# Fitting a minibinder to the sheet of an ACT domain

An exposed β-sheet poses a mixed chemical problem. Nonpolar side chains lie beside charged ones and open backbone groups, so a binder has to cover the greasy parts without stranding polar atoms away from water. Here the sheet belonged to an ACT domain-containing protein from Coriobacteriia.

Target sequence: MESAMIDQLTVCLPNEPGKLAQMSRAMGANNIQIHALMVADTTDFGIIRIVCDRPQDALSLLLGLGYDATLTQVVGIEVSDVPGGLGVLLDHLASADLNVEYAYTCPMGGRTVDIVKVTGEPLAIKLRESGLMMVSAEELCTPRQIV

Starting minibinder, 94 residues: SPLLFFDALSEREARRVVRAILRELERATGRTDLTRESIRVRSETRREARVLVVDLETGEVIARVSLRRRDDGDVRGVILVEDGQRDVFFAVRR

The two are predicted to dock like this:
């Protein structure tokens, strides 16, 4: 079960101009490839959610630079790239008695993967019994082939 | 003069902020051993503070908390819980 969970980088930034760009440049300078990013902006804080190729290295980098960051366990689910595909996914999760806290798209070279933060107890059992096609962390950490 | 975040709070306000942090973390982690002494201030400005919550026996970071005081006196916070569980938002009324 834990091998099916994806480490999402979660960072709290002040809502100030240039802070996200500064962080992104630091990650790029250390050869960390961002695959997907979501900004959950509130009036008071920016919460940045990132799926990248080297989450543990990214966390160590950001903590060493003084950012408030942690890793959050999420799931990656391959979805059909058709209208209504997200709705089917959400209905499926609800049928498994799983709550969705947020979701965002992670493109994967012709595949569409949704990153989803799910809750529910017992989580591992409900995910397994859901029958959803989960994408492994290894697949997200594998460099893409460039033609 | 109240130049920094915690200096600008009354004692009652500070206690309420601490209680909110600890309550949310107990809910998120199931821990019952966290106290005011678990809270460490990492940085402060006039309107913002960054706080760690640590395990007093091991020194491990349990959570990272960002706090902001709004113009109306309310305190807003976000807690990044270590071990990847979730981010938690809260508010404390003046």
């Amino acid at each position: 079960m834990e091998s099916a969970m994806i480490d999402q980088l979660t960072v709290c930034l002040p809502n100030e101009p240039g802070k996200l760009a500064q962080m992104s440049r630091a990650m790029g300078a250390n050869n960390i490839q961002i695959h997907a990013l979501m900004v959950a902006d509130t009036t008071d804080f920016g919460i940045i959610r990132i799926v990248c190729d080297r989450p543990q290295d990214a966390l160590s980098l950001l903590l060493g630079l003084g950012y408030d960051a942690t890793l959050t366990q999420v799931v990656g689910i391959e979805v059909s790239d058709v209208p209504g595909g997200l709705g089917v996914l959400l209905d499926h999760l609800a049928s498994a008695d799983l709550n969705v806290e947020y979701a965002y798209t992670c493109p994967m070279g012709g595949r569409t993967v949704d990153i989803v933060k799910v809750t529910g107890e017992p989580l591992a059992i409900k995910l397994r019994e859901s029958g959803l096609m989960m994408v492994s962390a290894e697949e997200l950490c594998t460099p893409r082939q460039i033609v | 003069s109240p130049l920094l975040f915690f200096d600008a709070l009354s004692e009652r306000e500070a206690r309420r902020v601490v209680r909110a942090i600890l309550r949310e973390l107990e809910r998120a982690t199931g821990r019952t051993d966290l106290t005011r002494e678990s809270i460490r201030v990492r940085s402060e400005t006039r309107r913002e503070a960054r706080v760690l919550v640590v395990d007093l026996e091991t020194g491990e970071v349990i959570a990272r908390v960002s706090l902001r005081r709004r113009d109306d006196g309310d305190v807003r916070g976000v807690i990044l819980v270590e071990d990847g569980q979730r981010d938690v938002f809260f508010a404390v009324r003046r």

All structures and binding effects described here were computed, with none measured. Each trial mutated the parent sequence, meaning the best design up to that point, and was compared with it.

## Trial 1: R68K/F89K

Carrying R68K/F89K, the binder was predicted to bind about like the parent sequence, which stayed in place. On binder strand 3, Lys68 still lay against target Phe45 but left Asp44. On strand 5, Lys89 gave up the phenylalanine's contacts with target Thr42 and Ile47. New contacts elsewhere may have compensated.

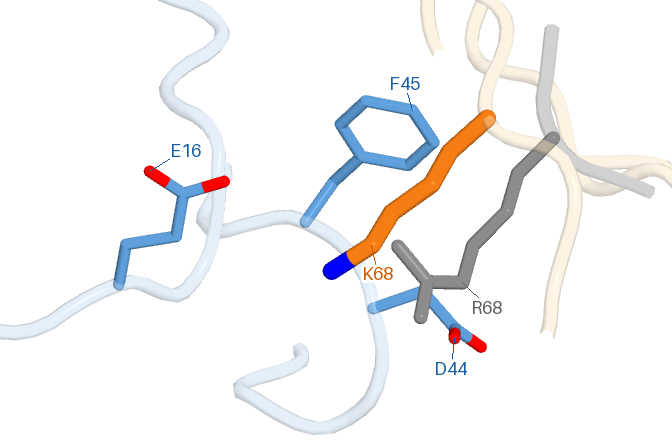
R68K near target Glu16, Asp44 and Phe45, with the old side chain gray, the new one orange and target residues blue. The close-ups each come from a single predicted structure, whose polar contacts are dashed; the text goes by what most predictions agree on, which may be fewer bonds.

## Trial 2: R64W/L67V

R64W/L67V on binder strand 3 strongly disfavored predicted binding and was dropped. Arg64 had rested against target Leu63 and Asp68, while Leu67 only grazed target Phe45. A rigid indole may be a poor substitute for flexible arginine beside an acid, but the variant could not be placed reliably.

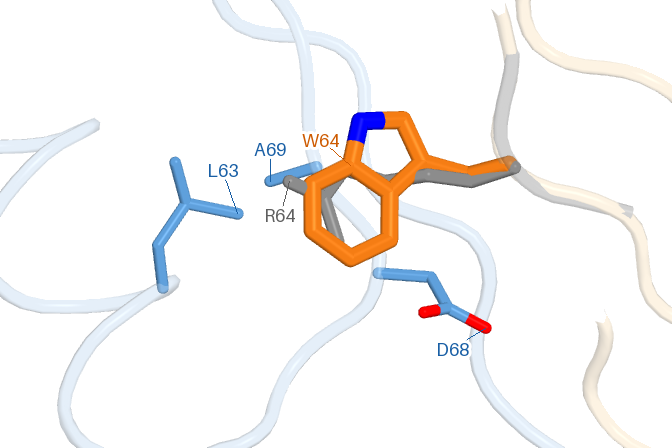
R64W laid onto the parent's pose, beside target Leu63, Asp68 and Ala69.

## Trial 3: S66W/G77E

The modelled interface after S66W/G77E was plausibly far less stable, and neither mutation was kept. Binder Ser66, on strand 3, had touched target Phe45 and hydrogen-bonded to Asp68, while strand 4's Gly77 just brushed that ring. Both replacements added bulk, so crowding was possible, though no dependable binding geometry emerged.

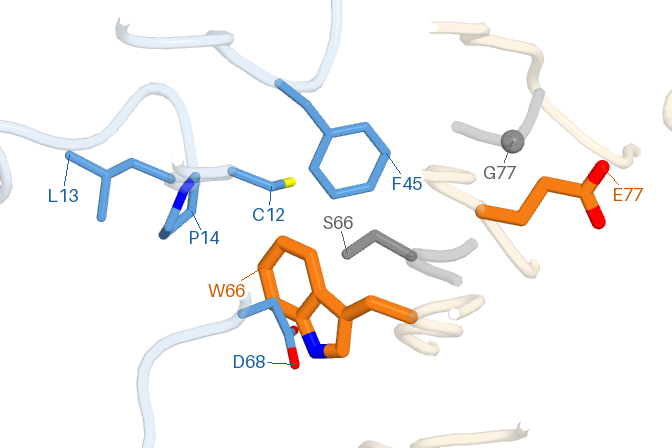
S66W/G77E with target Cys12, Pro14, Phe45 and Asp68.

## Trial 4: S66L/V78A/F89P

With S66L/V78A/F89P, the binder was predicted to bind worse, so the parent sequence stood. Binder Leu66 traded serine's hydrogen bond for contacts with target Cys12 and Pro14. Ala78 still reached target Phe45, but Pro89 lost target Ile47. A smaller side chain on strand 4, or a proline disturbing strand 5, may have been costly.

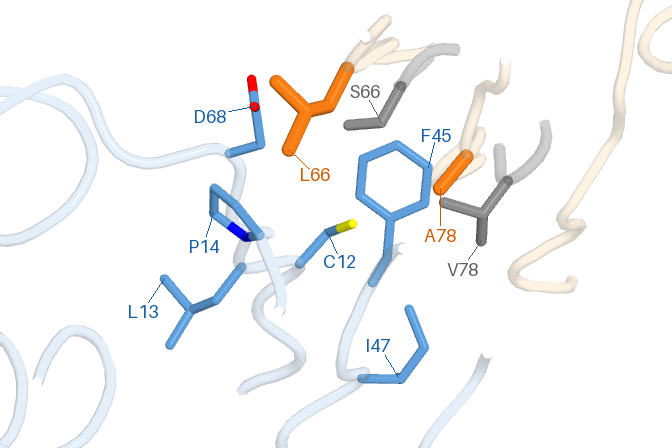
S66L/V78A with target Cys12, Pro14, Phe45 and Ile47.

## Trial 5: G84P/R86L

G84P/R86L disfavored computed binding and was set aside. The binder's loop residue Gly84 had made backbone hydrogen bonds with target Leu71 and Gln73, and Arg86 a salt bridge with target Glu101. Neither replacement held a lasting contact. Proline lacks a backbone NH and restricts loop shape, which could explain part of the loss.

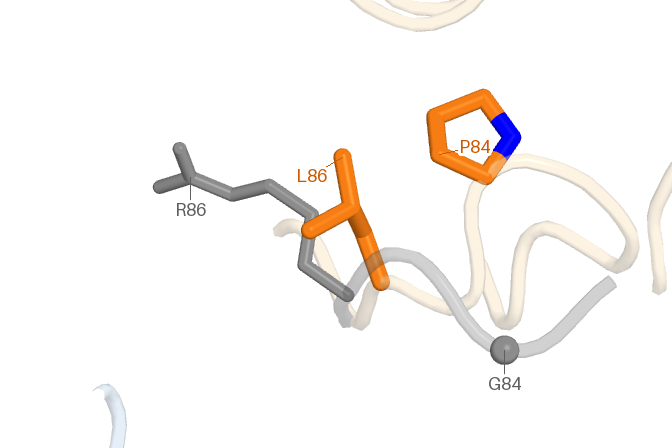
G84P/R86L, with the old binder laid onto the new pose.

## Trial 6: E82L/R86Y

After E82L/R86Y, the interface was predicted to be less stable, and the pair was discarded. Glu82, in a binder loop, had only skimmed target Ala69 and Thr70. Tyrosine at binder position 86 could not reproduce the salt bridge to target Glu101, but uncertain placement of the variant left the cause open.

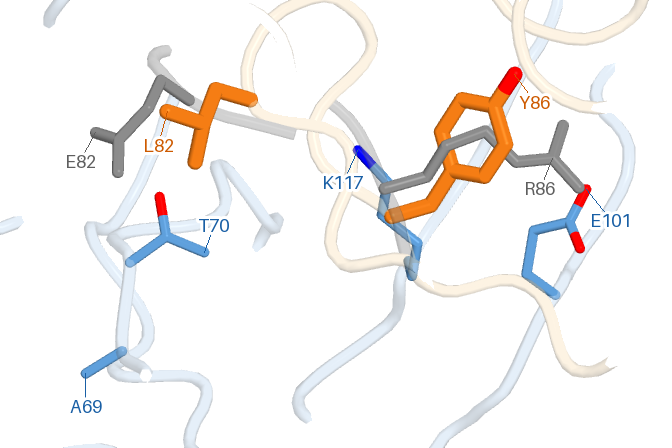
E82L/R86Y with target Ala69, Thr70, Glu101 and Lys117.

## Trial 7: E13M/L52E/D87E

Carrying E13M/L52E/D87E, the binder was expected to bind much like the parent sequence, which was retained. Binder positions 13 and 52 made no lasting target contact before or after. On strand 5, the longer Glu87 preserved the salt bridge to target Arg49 and also reached Ile47, without evident net benefit.

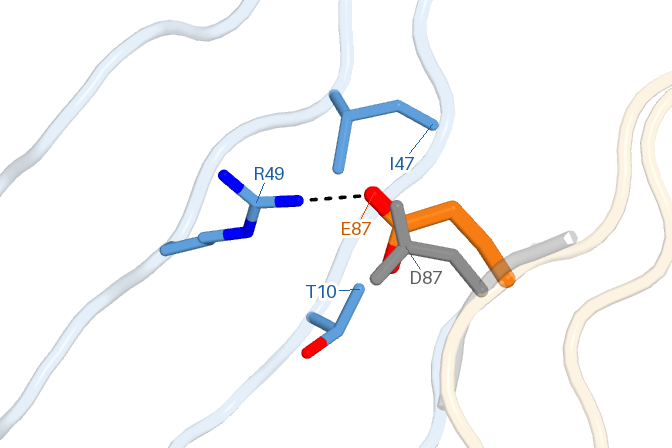
D87E with target Thr10, Ile47 and Arg49.

## Trial 8: A63G/S66L

A63G/S66L on binder strand 3 favored predicted binding and gave the new parent sequence. Leu66 gave up the hydrogen bond to target Asp68 but spread across Cys12, Leu13, Pro14 and Phe45. Covering this nonpolar patch was the likely gain, although binder Gly63, without target contacts, may have acted indirectly. In hindsight, leucine's companions were probably the trouble in trial 4.

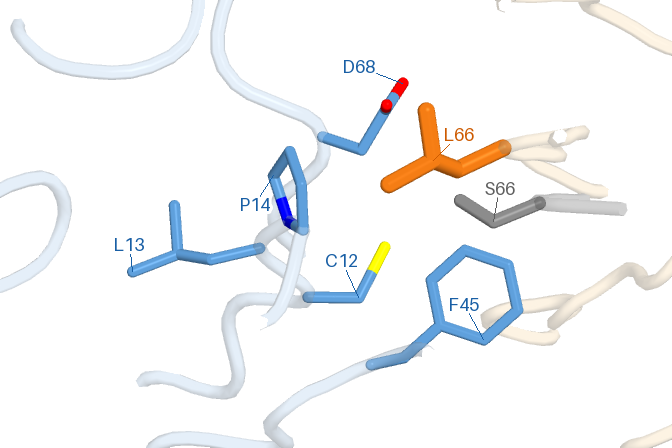
S66L with target Cys12, Leu13, Pro14, Phe45 and Asp68.

## Trial 9: R76A/D87E

The modelled interface after R76A/D87E was plausibly more stable, and both mutations were carried forward. On binder strand 4, Ala76 stayed against target Asp44 and Phe45 without arginine's salt bridge. Binder Glu87 kept target Arg49 and Ile47 and added Thr10. Since D87E had appeared in a neutral trial, the gain may have depended on trimming Arg76 or on the changed parent.

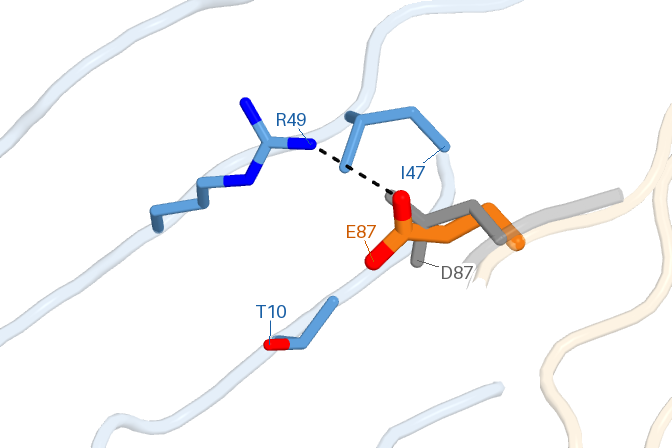
D87E beside target Thr10, Ile47 and Arg49.

## Trial 10: L66S/A76K

With L66S/A76K, the binder was predicted to bind worse than the parent sequence, which was kept. Binder Lys76 restored a salt bridge to target Asp44 but left Phase45's neighborhood of contacts, while Ser66 lost target Cys12, Leu13 and Pro14. The recovered charge pair apparently could not pay for the uncovered nonpolar surface.

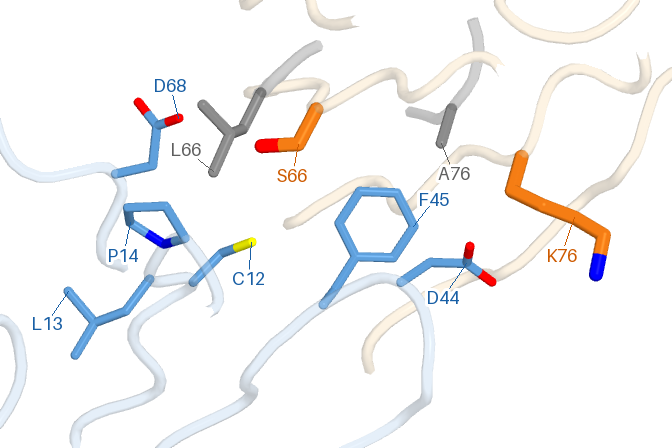
L66S/A76K with target Cys12, Leu13, Pro14, Asp44 and Phe45.

## Trial 11: R68K/E82P

R68K/E82P strongly disfavored computed binding and was rejected. Binder Lys68 held on to target Asp44 and Phe45 but lacked arginine's salt bridge to Glu16. Binder Pro82 lost a backbone hydrogen bond to target Thr70. R68K had seemed tolerable in trial 1, before that salt bridge existed, so either loss could have mattered here.

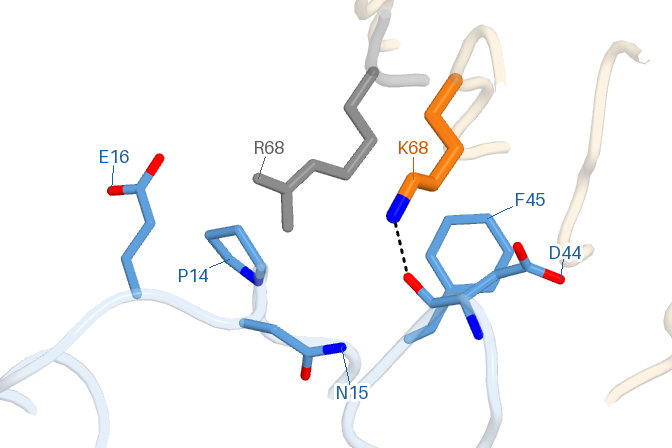
R68K with target Pro14, Glu16, Asp44 and Phe45.

## Trial 12: V65Q/L80N

After V65Q/L80N, the interface was predicted to be far less stable, and the parent sequence stood. Binder position 65 remained marginal. On strand 4, Leu80 had covered target Val11, Cys12, Asp68 and Ala69. Asn80 touched target Cys12 and Thr70 and hydrogen-bonded to the backbone of Thr10 and Asp68. Those bonds probably failed to repay the cost of burying an amide in leucine's place.

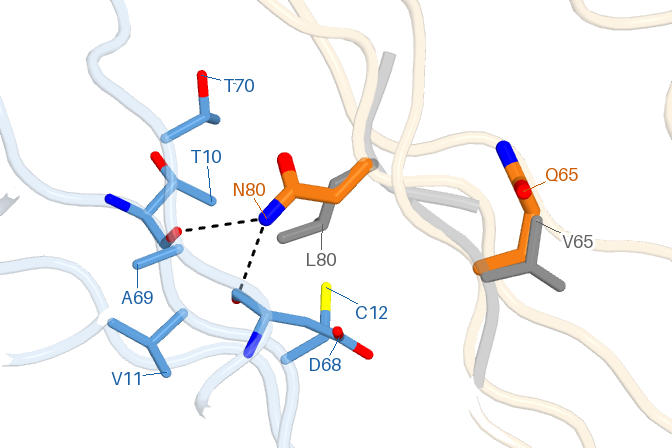
V65Q/L80N with target Thr10, Val11, Cys12, Asp68 and Ala69.

## Trial 13: D7E/D72N/V78M

Carrying D7E/D72N/V78M, the binder was predicted to bind better and became the parent sequence. Its loop positions 7 and 72 never settled against the target. On strand 4, Met78 kept valine's contacts with target Cys12 and Phe45 and extended to Ile47, which binder Phe89 released. The longer, flexible side chain probably filled this patch better, though it was not tested alone.

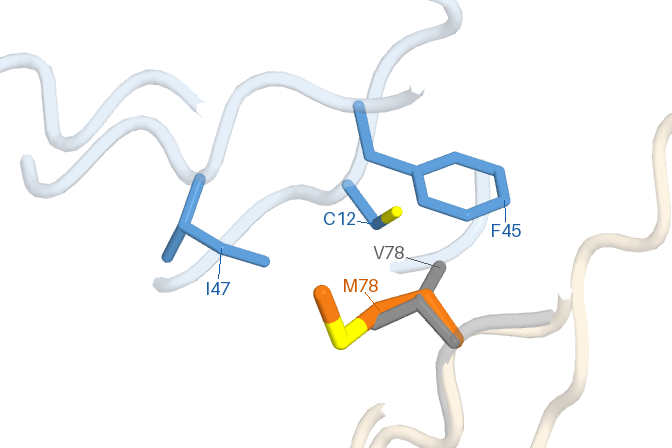
V78M with target Cys12, Phe45 and Ile47.

## Trial 14: V65Y/L80F/E82M

V65Y/L80F/E82M strongly disfavored predicted binding and was dropped. Binder Val65 and Glu82 had been peripheral, whereas Leu80 nestled among target Val11, Cys12, Asp68, Ala69 and Thr70. A phenyl ring may not have fitted there, but no trustworthy model of the complex was available to show it.

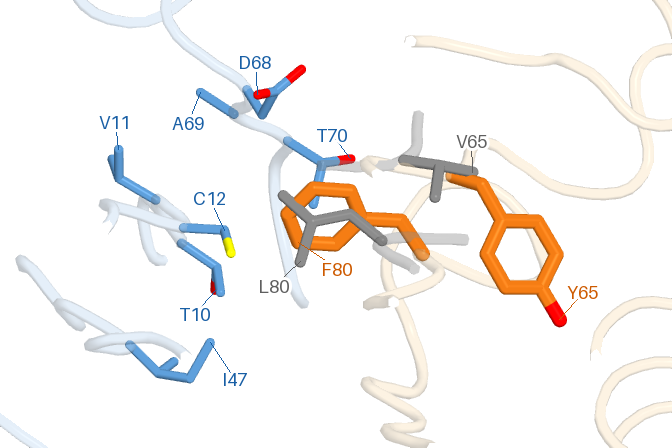
V65Y/L80F with target Val11, Cys12, Asp68, Ala69 and Thr70.

## Trial 15: R42V/R68I/R70L

The modelled interface after R42V/R68I/R70L was plausibly far less stable, so the arginines stayed. Binder Arg42, on strand 1, had paired with target Asp68, binder Arg68 with target Glu16, and binder Arg70 with target Asp44. Val42 fell out of contact, leaving Ile68 against target Phe45 and Leu70 against target Asp44. Nonpolar side chains seemed ill suited to this acidic rim.

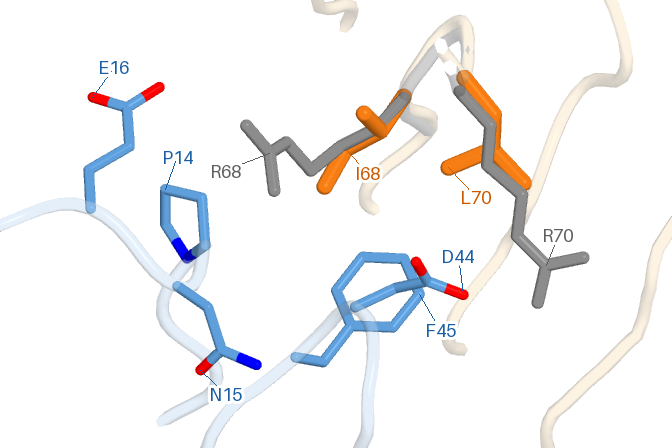
R68I/R70L with target Pro14, Glu16, Asp44 and Phe45.

## Trial 16: R64M/R70K/E87K

With R64M/R70K/E87K, the binder was expected to bind far worse, and nothing was carried forward. Binder Arg64 had contacted target Leu63, Asp68 and the Ala69 backbone, while Arg70 paired with target Asp44 and Glu87 with target Arg49. Reversing that last charge could have caused repulsion, although the variant's position on the target was unresolved.

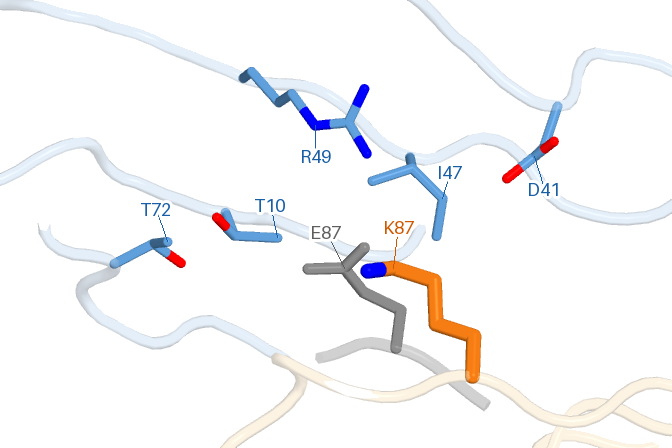
E87K with target Thr10, Asp41, Ile47 and Arg49.

## Trial 17: E48K/R50T/E87T

E48K/R50T/E87T strongly disfavored computed binding and was not adopted. On binder strand 2, Lys48 removed a negative charge near target Glu16 but made little contact. Binder Thr50 and Thr87 lost the salt bridges to target Asp68 and Arg49, respectively, which probably outweighed any relief from repulsion.

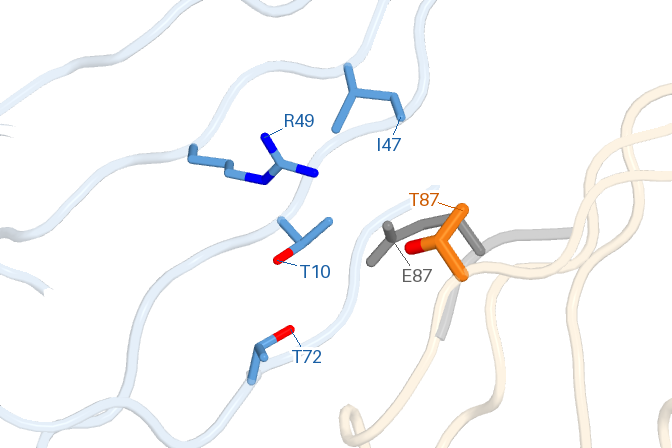
E87T with target Thr10, Ile47, Arg49 and Thr72.

## What this target wants from a binder

The best design came from trial 13 and was predicted to bind far better than the start, with a confidently modelled interface. It carried D7E/A63G/S66L/D72N/R76A/V78M/D87E.

Final sequence: SPLLFFEALSEREARRVVRAILRELERATGRTDLTRESIRVRSETRREARVLVVDLETGEVIGRVLLRRRDNGDVAGMILVEDGQREVFFAVRR

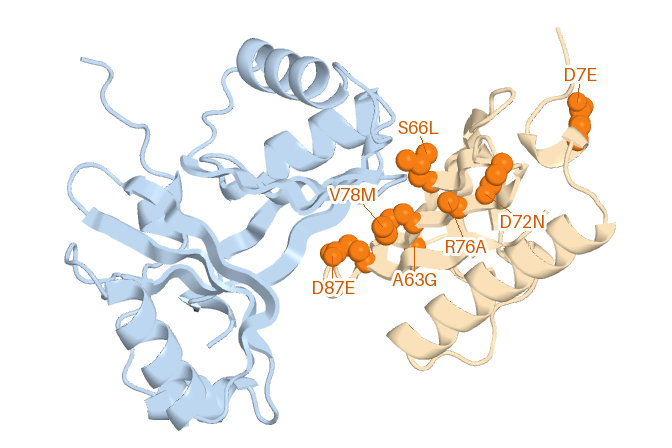
The final complex, with the target pale blue, the binder pale orange and side chains that differ from the start as orange spheres.

The predictions favored a nonpolar, nonaromatic center: binder Leu66 over target Cys12, Leu13, Pro14 and Phe45, binder Met78 reaching target Ile47, and binder Leu80 against target Val11, Cys12 and Ala69. Alanine sufficed at binder position 76.

Around that center, they favored complementary charges. Binder arginines 42, 50, 64, 68 and 70 lined the rim formed by target Glu16, Asp44 and Asp68, and an acid at binder position 87 met target Arg49.

Because mutations came in groups, the warnings for single positions remain inferences. In the binder, the predictions argued against bulky aromatics at 64, 66 or 80, polar residues at 66 or 80, proline at loop positions 82 or 84, stripping the rim arginines, and removing or reversing the charge at 87.